Q: What surface of the target, a DUF1902 domain-containing protein, does this nanobody cover?

A: A largely helical patch with adjoining loops, where hydrophobic side chains lie among charged ones. The structures and binding effects described here are computed, not measured, and may be mistaken.

Q: Here are the sequences, each numbered sequentially rather than by an antibody scheme.

Target: MKRTFFVRAIWDDEVNRYYSESDISGLAIETDTLDEFEEVLNDVAAELVFANHISREDIASIPLKDLVPTIVWQRPVERAA

Starting nanobody: EVQLVESGGGLVQPGGSLRLSCTASGMISKIVLIGWYRQAPGNQRELAATILGLTFTNYADSVKGRFTISRDKNTVYLQMNSLKPEDTAVYYCHLAQVDDDGEENHYWGQGTQVTVSS

Computed backbone of the complex, before any changes:
């Protein structure tokens, strides 16, 4: 079972927004700031992992401590104004 | 450190409905497994329904299609429809979470009686 997932925030110079790149299926975040990005990420990432990356069989056979995903999020250095 | 308060049990006729509530308080992790177990006299405690996080639900075959578990913040609900005498039991709220040290901790409510009888 996949337990470690990666999330990056990528700055889009054309629209001046951050968008997400991730191996979490269904994750799509777009925000004006990294603070907003991190807030949305913290709200949704685990639920998407549960919905898209674990099965009913995993719940029955795997302890909770091993079902909790590790989300690798390195907050990028904010761009200079 | 986690406290669970159950409500909503009672006496109901076969075919009726009840809604159980369980409110968790204390130091609750972002990711928790919350559920309802039930125990009829002379039987072992058995799983009825669980919810992992906010939306990932699992049900015992005996209640599937009749019971619905849902969660709003730290309150978990069990909507029980089409109740049968076989559903008569004490229903216990259960919470499992992983603490900062990586240890899995389990908490139980006091139980609420559900009786389905004519």
């Amino acid at each position: 079972m996949k337990r470690t997932f990666f999330v990056r925030a990528i700055w889009d110079d054309e629209v001046n927004r951050y968008y997400s790149e991730s191996d979490i299926s269904g994750l799509a975040i777009e925000t004006d700031t990294l603070d907003e990005f991190e807030e949305v990420l913290n709200d949704v990432a685990a639920e998407l992992v549960f919905a898209n990356h674990i099965s009913r069989e995993d719940i029955a056979s795997i302890p909770l401590k091993d079902l909790v995903p590790t989300i690798v999020w390195q907050r990028p250095v904010e761009r200079a104004a | 450190e986690v406290q669970l308060v159950e409500s909503g049990g009672g006496l109901v006729q076969p075919g009726g409905s009840l809604r159980l509530s369980c409110t968790a308080s204390g130091m609750i992790s972002k990711i928790v497994l919350i559920g309802w177990y039930r125990q009829a006299p002379g039987n072992q405690r058995e799983l009825a329904a669980t919810i992992l996080g906010l939306t990932f639900t699992n049900y015992a075959d005996s209640v599937k299609g009749r019971f619905t578990i849902s969660r709003d913040k730290n309150t978990v609900y069990l909507q029980m429809n089409s109740l049968k005498p076989e559903d008569t039991a004490v229903y216990y709220c259960h919470l499992a979470q992983v603490d900062d040290d990586g240890e899995e901790n389990h908490y139980w409510g006091q139980g609420t009686q559900v009786t389905v009888s004519s």

How do they meet?

A: In the binder's CDR1, I31 and L33 rest against target F50 and L64, respectively. CDR2 hydrogen-bonds to target E47 and R56, while CDR3 reaches target L64 and K65. This design is the initial reference. Replacements are always in the binder, and a candidate that beats the reference takes its place.

Q: What does L52Q/T57W/V98K do?

A: Predicted binding is reduced, and the candidate cannot be placed reliably. Binder L52 and V98 normally lie against target F50 and L64, so polar replacements may spoil hydrophobic packing. The bulky tryptophan could also disturb the backbone hydrogen bond from binder T57 to target R56.

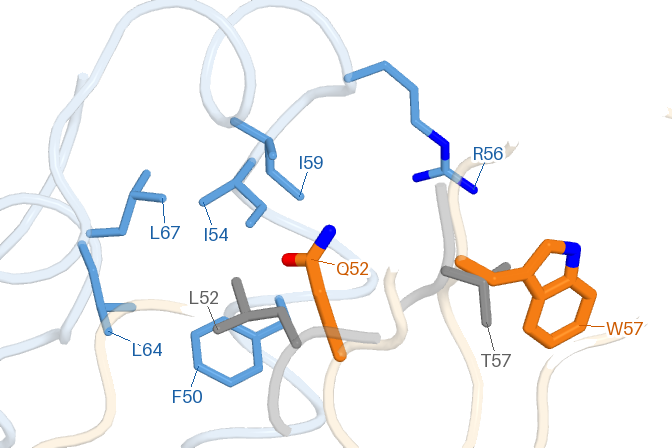
L52Q and T57W overlaid on the reference near target F50, R56 and I59, with old side chains gray, new ones orange and target residues blue. Dashes in these pictures mark polar contacts in a single prediction; some don't hold up in repeat predictions, and the text doesn't count them.

Q: And V32S alone?

A: The modelled interface deteriorates, leaving the binding mode uncertain. Binder V32, in CDR1, has no consistent contact with the target, so contacts do not explain this.

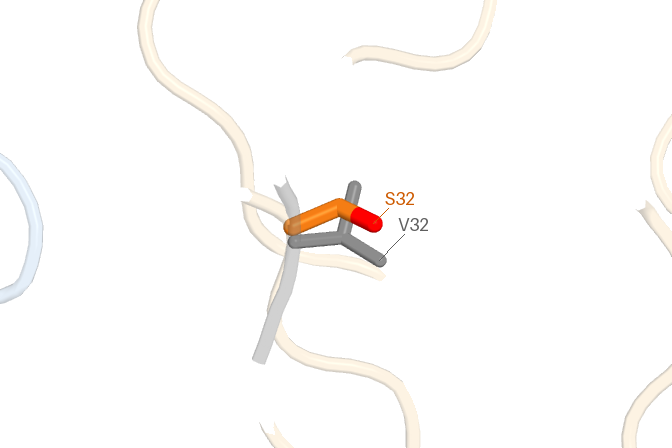
V32S, with no target residue near enough to be drawn.

Q: How does I31H/N58Y/A96L fare?

A: Predicted affinity decreases, with no dependable arrangement of the chains. Binder I31 sits against target A46, F50 and V68, where histidine may be too polar. Binder N58 in CDR2 meets target R56, and A96 in CDR3 grazes target L64, but the three effects cannot be separated.

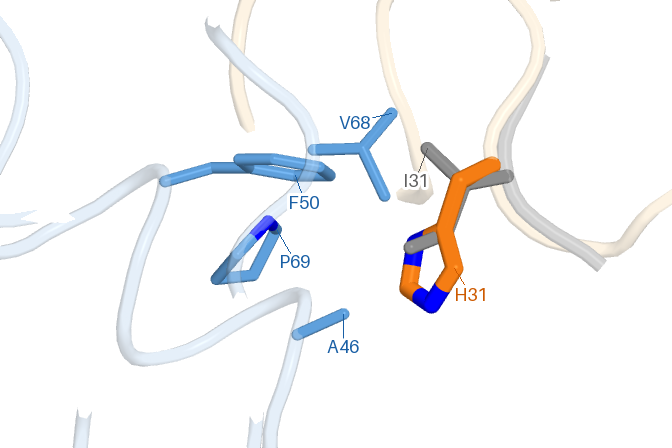
I31H overlaid on the reference beside target A46, F50, V68 and P69.

Q: What about I31S?

A: Predicted binding is essentially unchanged, and the reference stays. Serine loses target A46 but still touches F50 and V68, so a large hydrophobic side chain seems dispensable here.

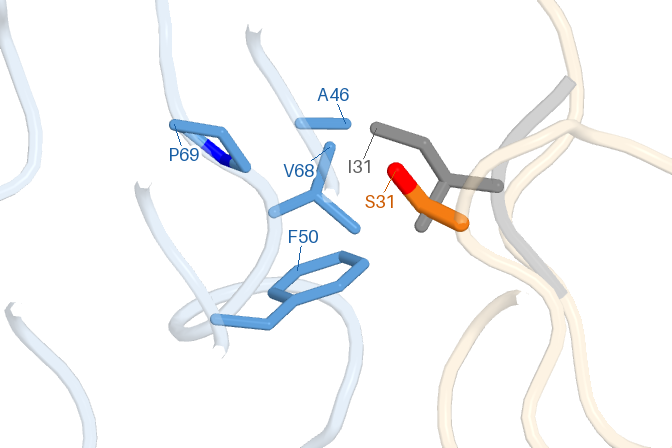
I31S beside target A46, F50, V68 and P69.

Q: What comes of K30R/G53R/N58L?

A: It is predicted to diminish binding, and no trustworthy complex emerges. Binder K30 only brushes target N42, and G53 skims target E47 and F50. Arginine may not fit where glycine sits, though leucine also changes the side chain facing target R56.

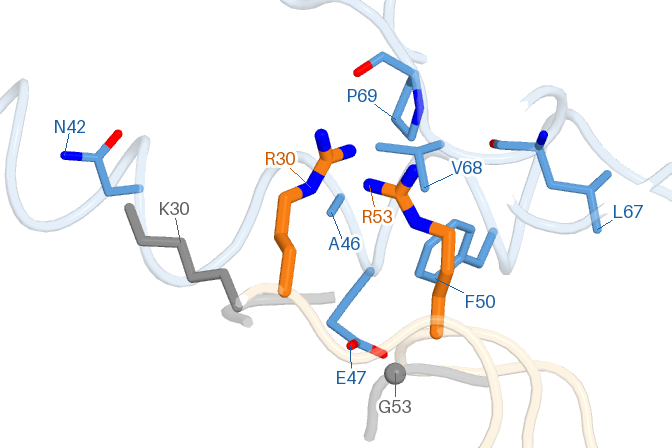
G53R and K30R overlaid on the reference near target N42, E47 and F50.

Q: And N58Y by itself?

A: Predicted affinity increases greatly, making this the reference. Tyrosine keeps the contact with target R56 and extends to I59 and A60, plausibly because its broad ring covers nonpolar surface that asparagine cannot. Binder L33, framework L47 and F56 also gain contacts with target I59, A60 and A51, respectively. The earlier loss with I31H/N58Y/A96L therefore probably involves the other replacements.

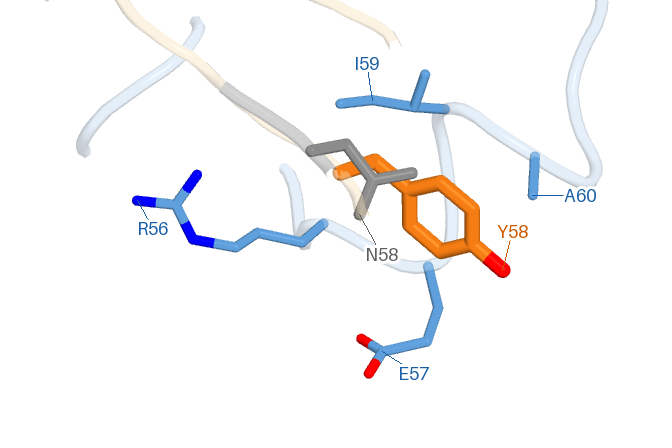
N58Y beside target R56, E57, I59 and A60.

Q: With Y58 in place, what does I31Y/T57S/E104A do?

A: The modelled interface deteriorates sharply, and the binder's position becomes uncertain. Alanine cannot make the side-chain hydrogen bonds that binder E104, in CDR3, forms with the backbone of target L64 and K65. That is a possible cause, but the residues facing target F50 and R56 change too.

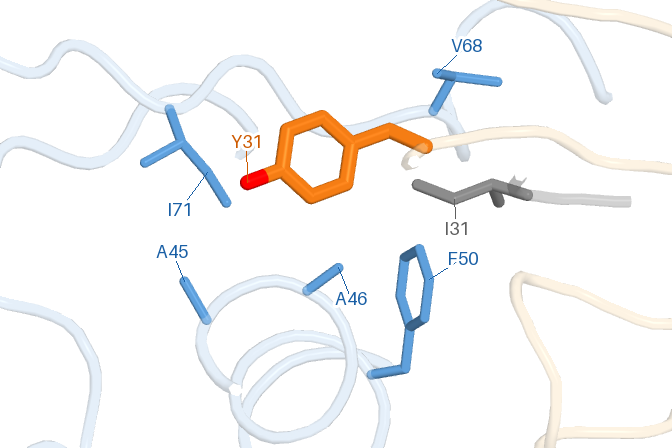
I31Y near target A46, F50, V68 and I71.

Q: How about L52F/F56E/A96W?

A: Predicted binding is greatly reduced, without a reliable complex. Binder F56 spreads over target F50, A51 and I54 through to I59, an unpromising place for a charge. Larger rings at binder 52 and 96 might also crowd target F50 and L64.

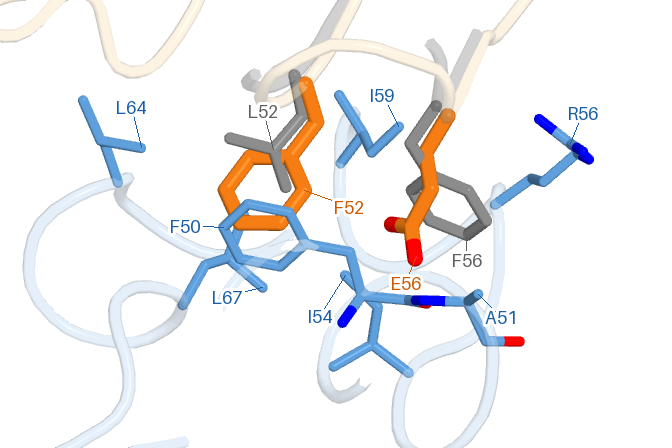
F56E and L52F overlaid on the reference near target F50, I54 and I59.

Q: What happens with L33V/F56N/T57P?

A: The modelled interface improves, and this becomes the reference. Binder N56 trades broad ring packing for hydrogen bonds to the backbone of target F50 and I54, while still touching I59. A small neutral amide suits exposed backbone, which may outweigh the losses: binder P57 gives up hydrogen bonding to target R56, and V33 keeps target L64 but loses I59. Neighbouring contacts also rearrange, and no replacement can be credited alone.

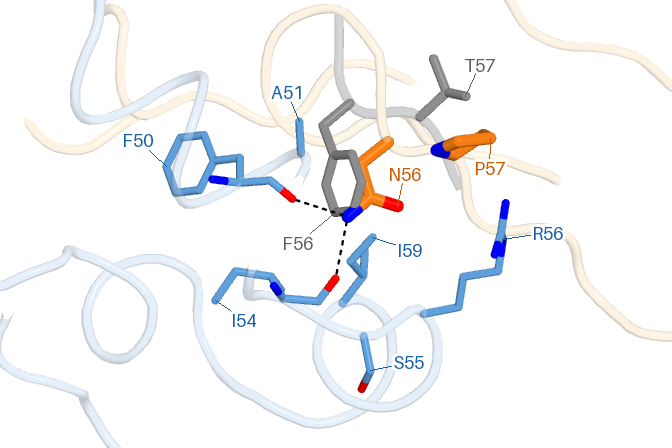
F56N and T57P near target F50, I54, R56 and I59.

Q: And K30F/N56Y/V98N?

A: Predicted affinity decreases steeply, and the binder shifts on the target. Binder Y56 lies against target E47, F50, A51 and R56 but lacks asparagine's backbone bonds. Binder F30 moves from target D43 to L41, I71 and W73, while N98 leaves target L64, K65 and V68 to bond with the backbone of P69 and I71. These new contacts apparently do not make up for the old ones.

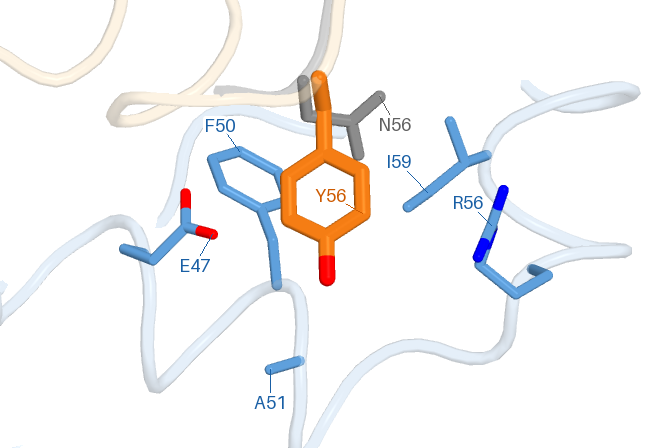
N56Y near target E47, F50, A51 and R56, with the old binder overlaid on the new arrangement.

Q: What does the reversal P57T give?

A: Predicted binding is about the same, so proline stays. Both residues only graze target R56 and I59, and threonine does not recover its hydrogen bonds. Proline itself thus seems unnecessary for the earlier gain.

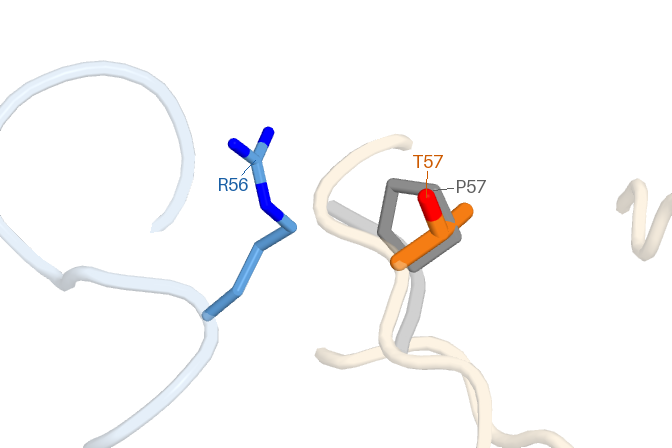
P57T beside target R56.

Q: How does L52Y/P57I/E104Q compare?

A: It is predicted to diminish binding severely, leaving no well-defined placement. Binder L52 nestles among target F50, I54 and I59, where tyrosine may be too large. Glutamine also removes the charge bonding to the backbone of target L64 and K65, while binder 57 has little contact to lose.

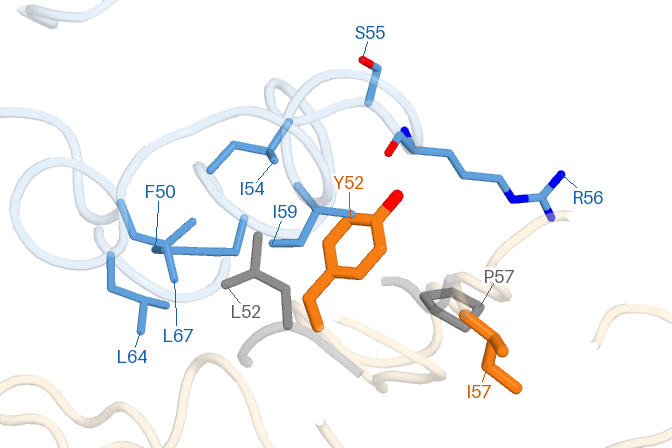
L52Y and P57I near target F50, I54, R56 and I59.

Q: What about G53A/L54V/N56F?

A: The modelled interface deteriorates markedly, and the docking is unresolved. Phenylalanine, though present at the start, cannot make the side-chain bonds from binder N56 to target F50 and I54. The other replacements may distort CDR2 where binder L54 bonds through its backbone to target E47.

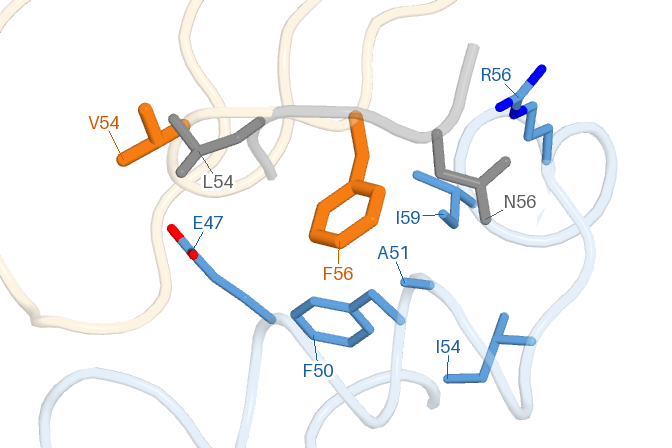
N56F and L54V near target E47, F50 and I54.

Q: And L52I/Y58W/A96L?

A: Predicted binding is much reduced, with no convincing fit. Even similar side chains differ in shape: isoleucine branches earlier than leucine beside target F50, and tryptophan may overfill tyrosine's place on target I59 and A60. Added bulk near target L64 is another possibility.

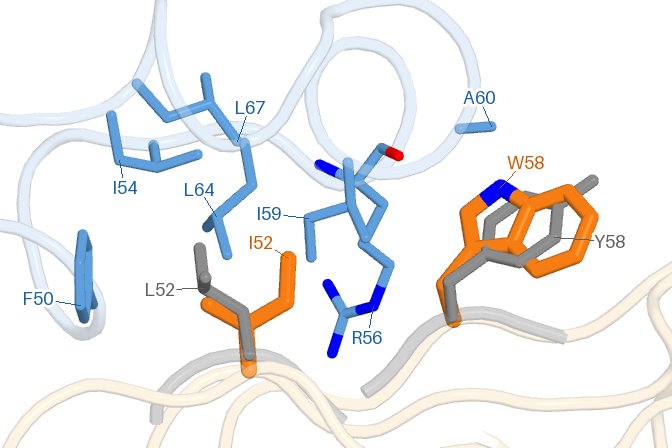
L52I and Y58W overlaid on the reference near target F50, I59 and A60.

Q: What does I31V/L52I/N56D do?

A: Predicted affinity decreases heavily, again without a settled complex. Aspartate lacks asparagine's hydrogen-bond donor and may be repelled by backbone carbonyls at target F50 and I54. Binder 31 and 52 both touch target F50, however, so altered packing could contribute.

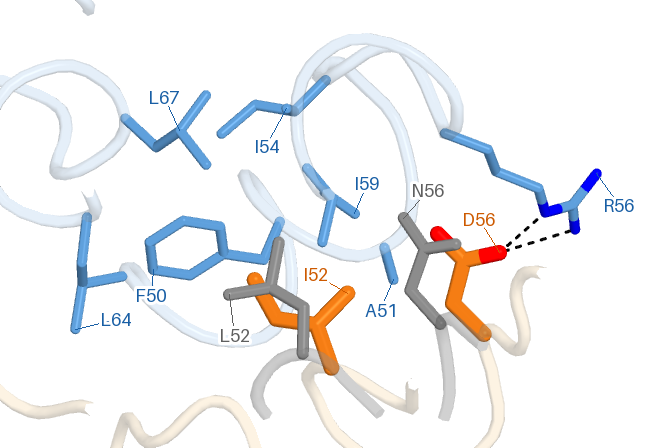
L52I and N56D near target F50, I54 and I59.

Q: How does I31Y/V32S/V33L fare?

A: Predicted binding is improved, and it becomes the reference. Binder I31 touches target F50 and L64, whereas Y31 spans A46, F50, V68 and P69, a nonpolar patch suited to a ring. Binder L33 keeps target L64, S32 makes only glancing contact, and K30 gains target A46. Tyrosine is a plausible contributor but is not isolated. I31Y and V32S both appear in earlier losses, so context seems to matter.

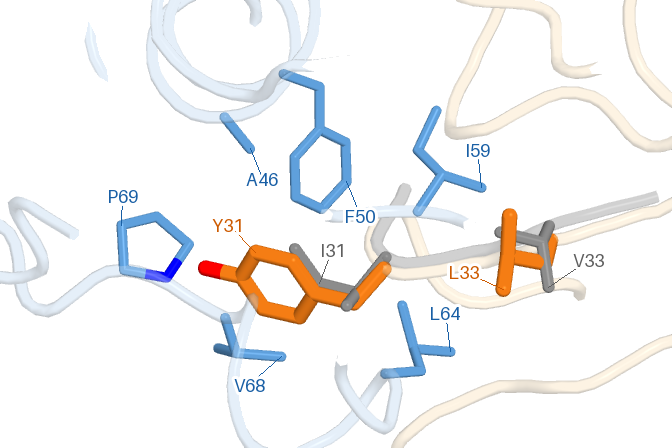
I31Y and V33L near target A46, F50, L64, V68 and P69.

Q: Which design is best overall?

A: That last candidate, which carries I31Y/V32S/F56N/T57P/N58Y relative to the start. Its predicted binding is greatly improved, and its interface is modelled with confidence.

Final nanobody: EVQLVESGGGLVQPGGSLRLSCTASGMISKYSLIGWYRQAPGNQRELAATILGLTNPYYADSVKGRFTISRDKNTVYLQMNSLKPEDTAVYYCHLAQVDDDGEENHYWGQGTQVTVSS

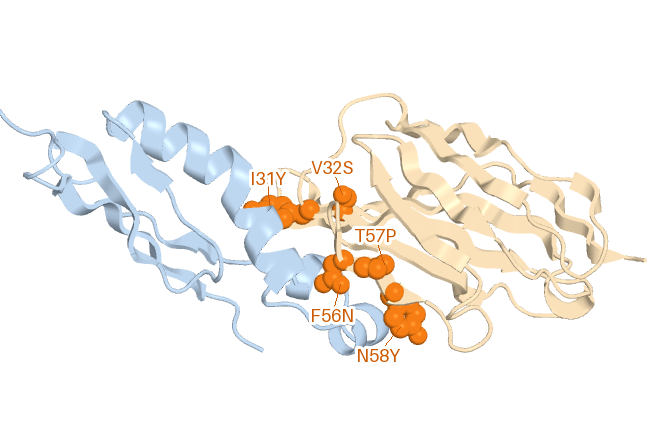
The final complex, with the target pale blue, the binder pale orange and side chains that differ from the start as orange spheres.

Q: What does this target want from a binder?

A: The predictions favor hydrophobic cover combined with well-placed hydrogen bonds. The clearest preference is tyrosine at binder 58, over target R56, I59 and A60. They also favor leucine at 52 against target F50, I54 and I59, a neutral asparagine at 56 for the target backbone, and tyrosine at 31 in its final CDR1 setting. Binder L54 and T55 hold target E47, while L33, V98 and E104 cover the stretch around target L64 and K65. Binder 57 accepts proline or threonine.

The predictions disfavor charge at binder 56, extra bulk at 53 or 96, polar residues at 98, and replacing L52 or E104. Those warnings all come from combined replacements, so each is tentative.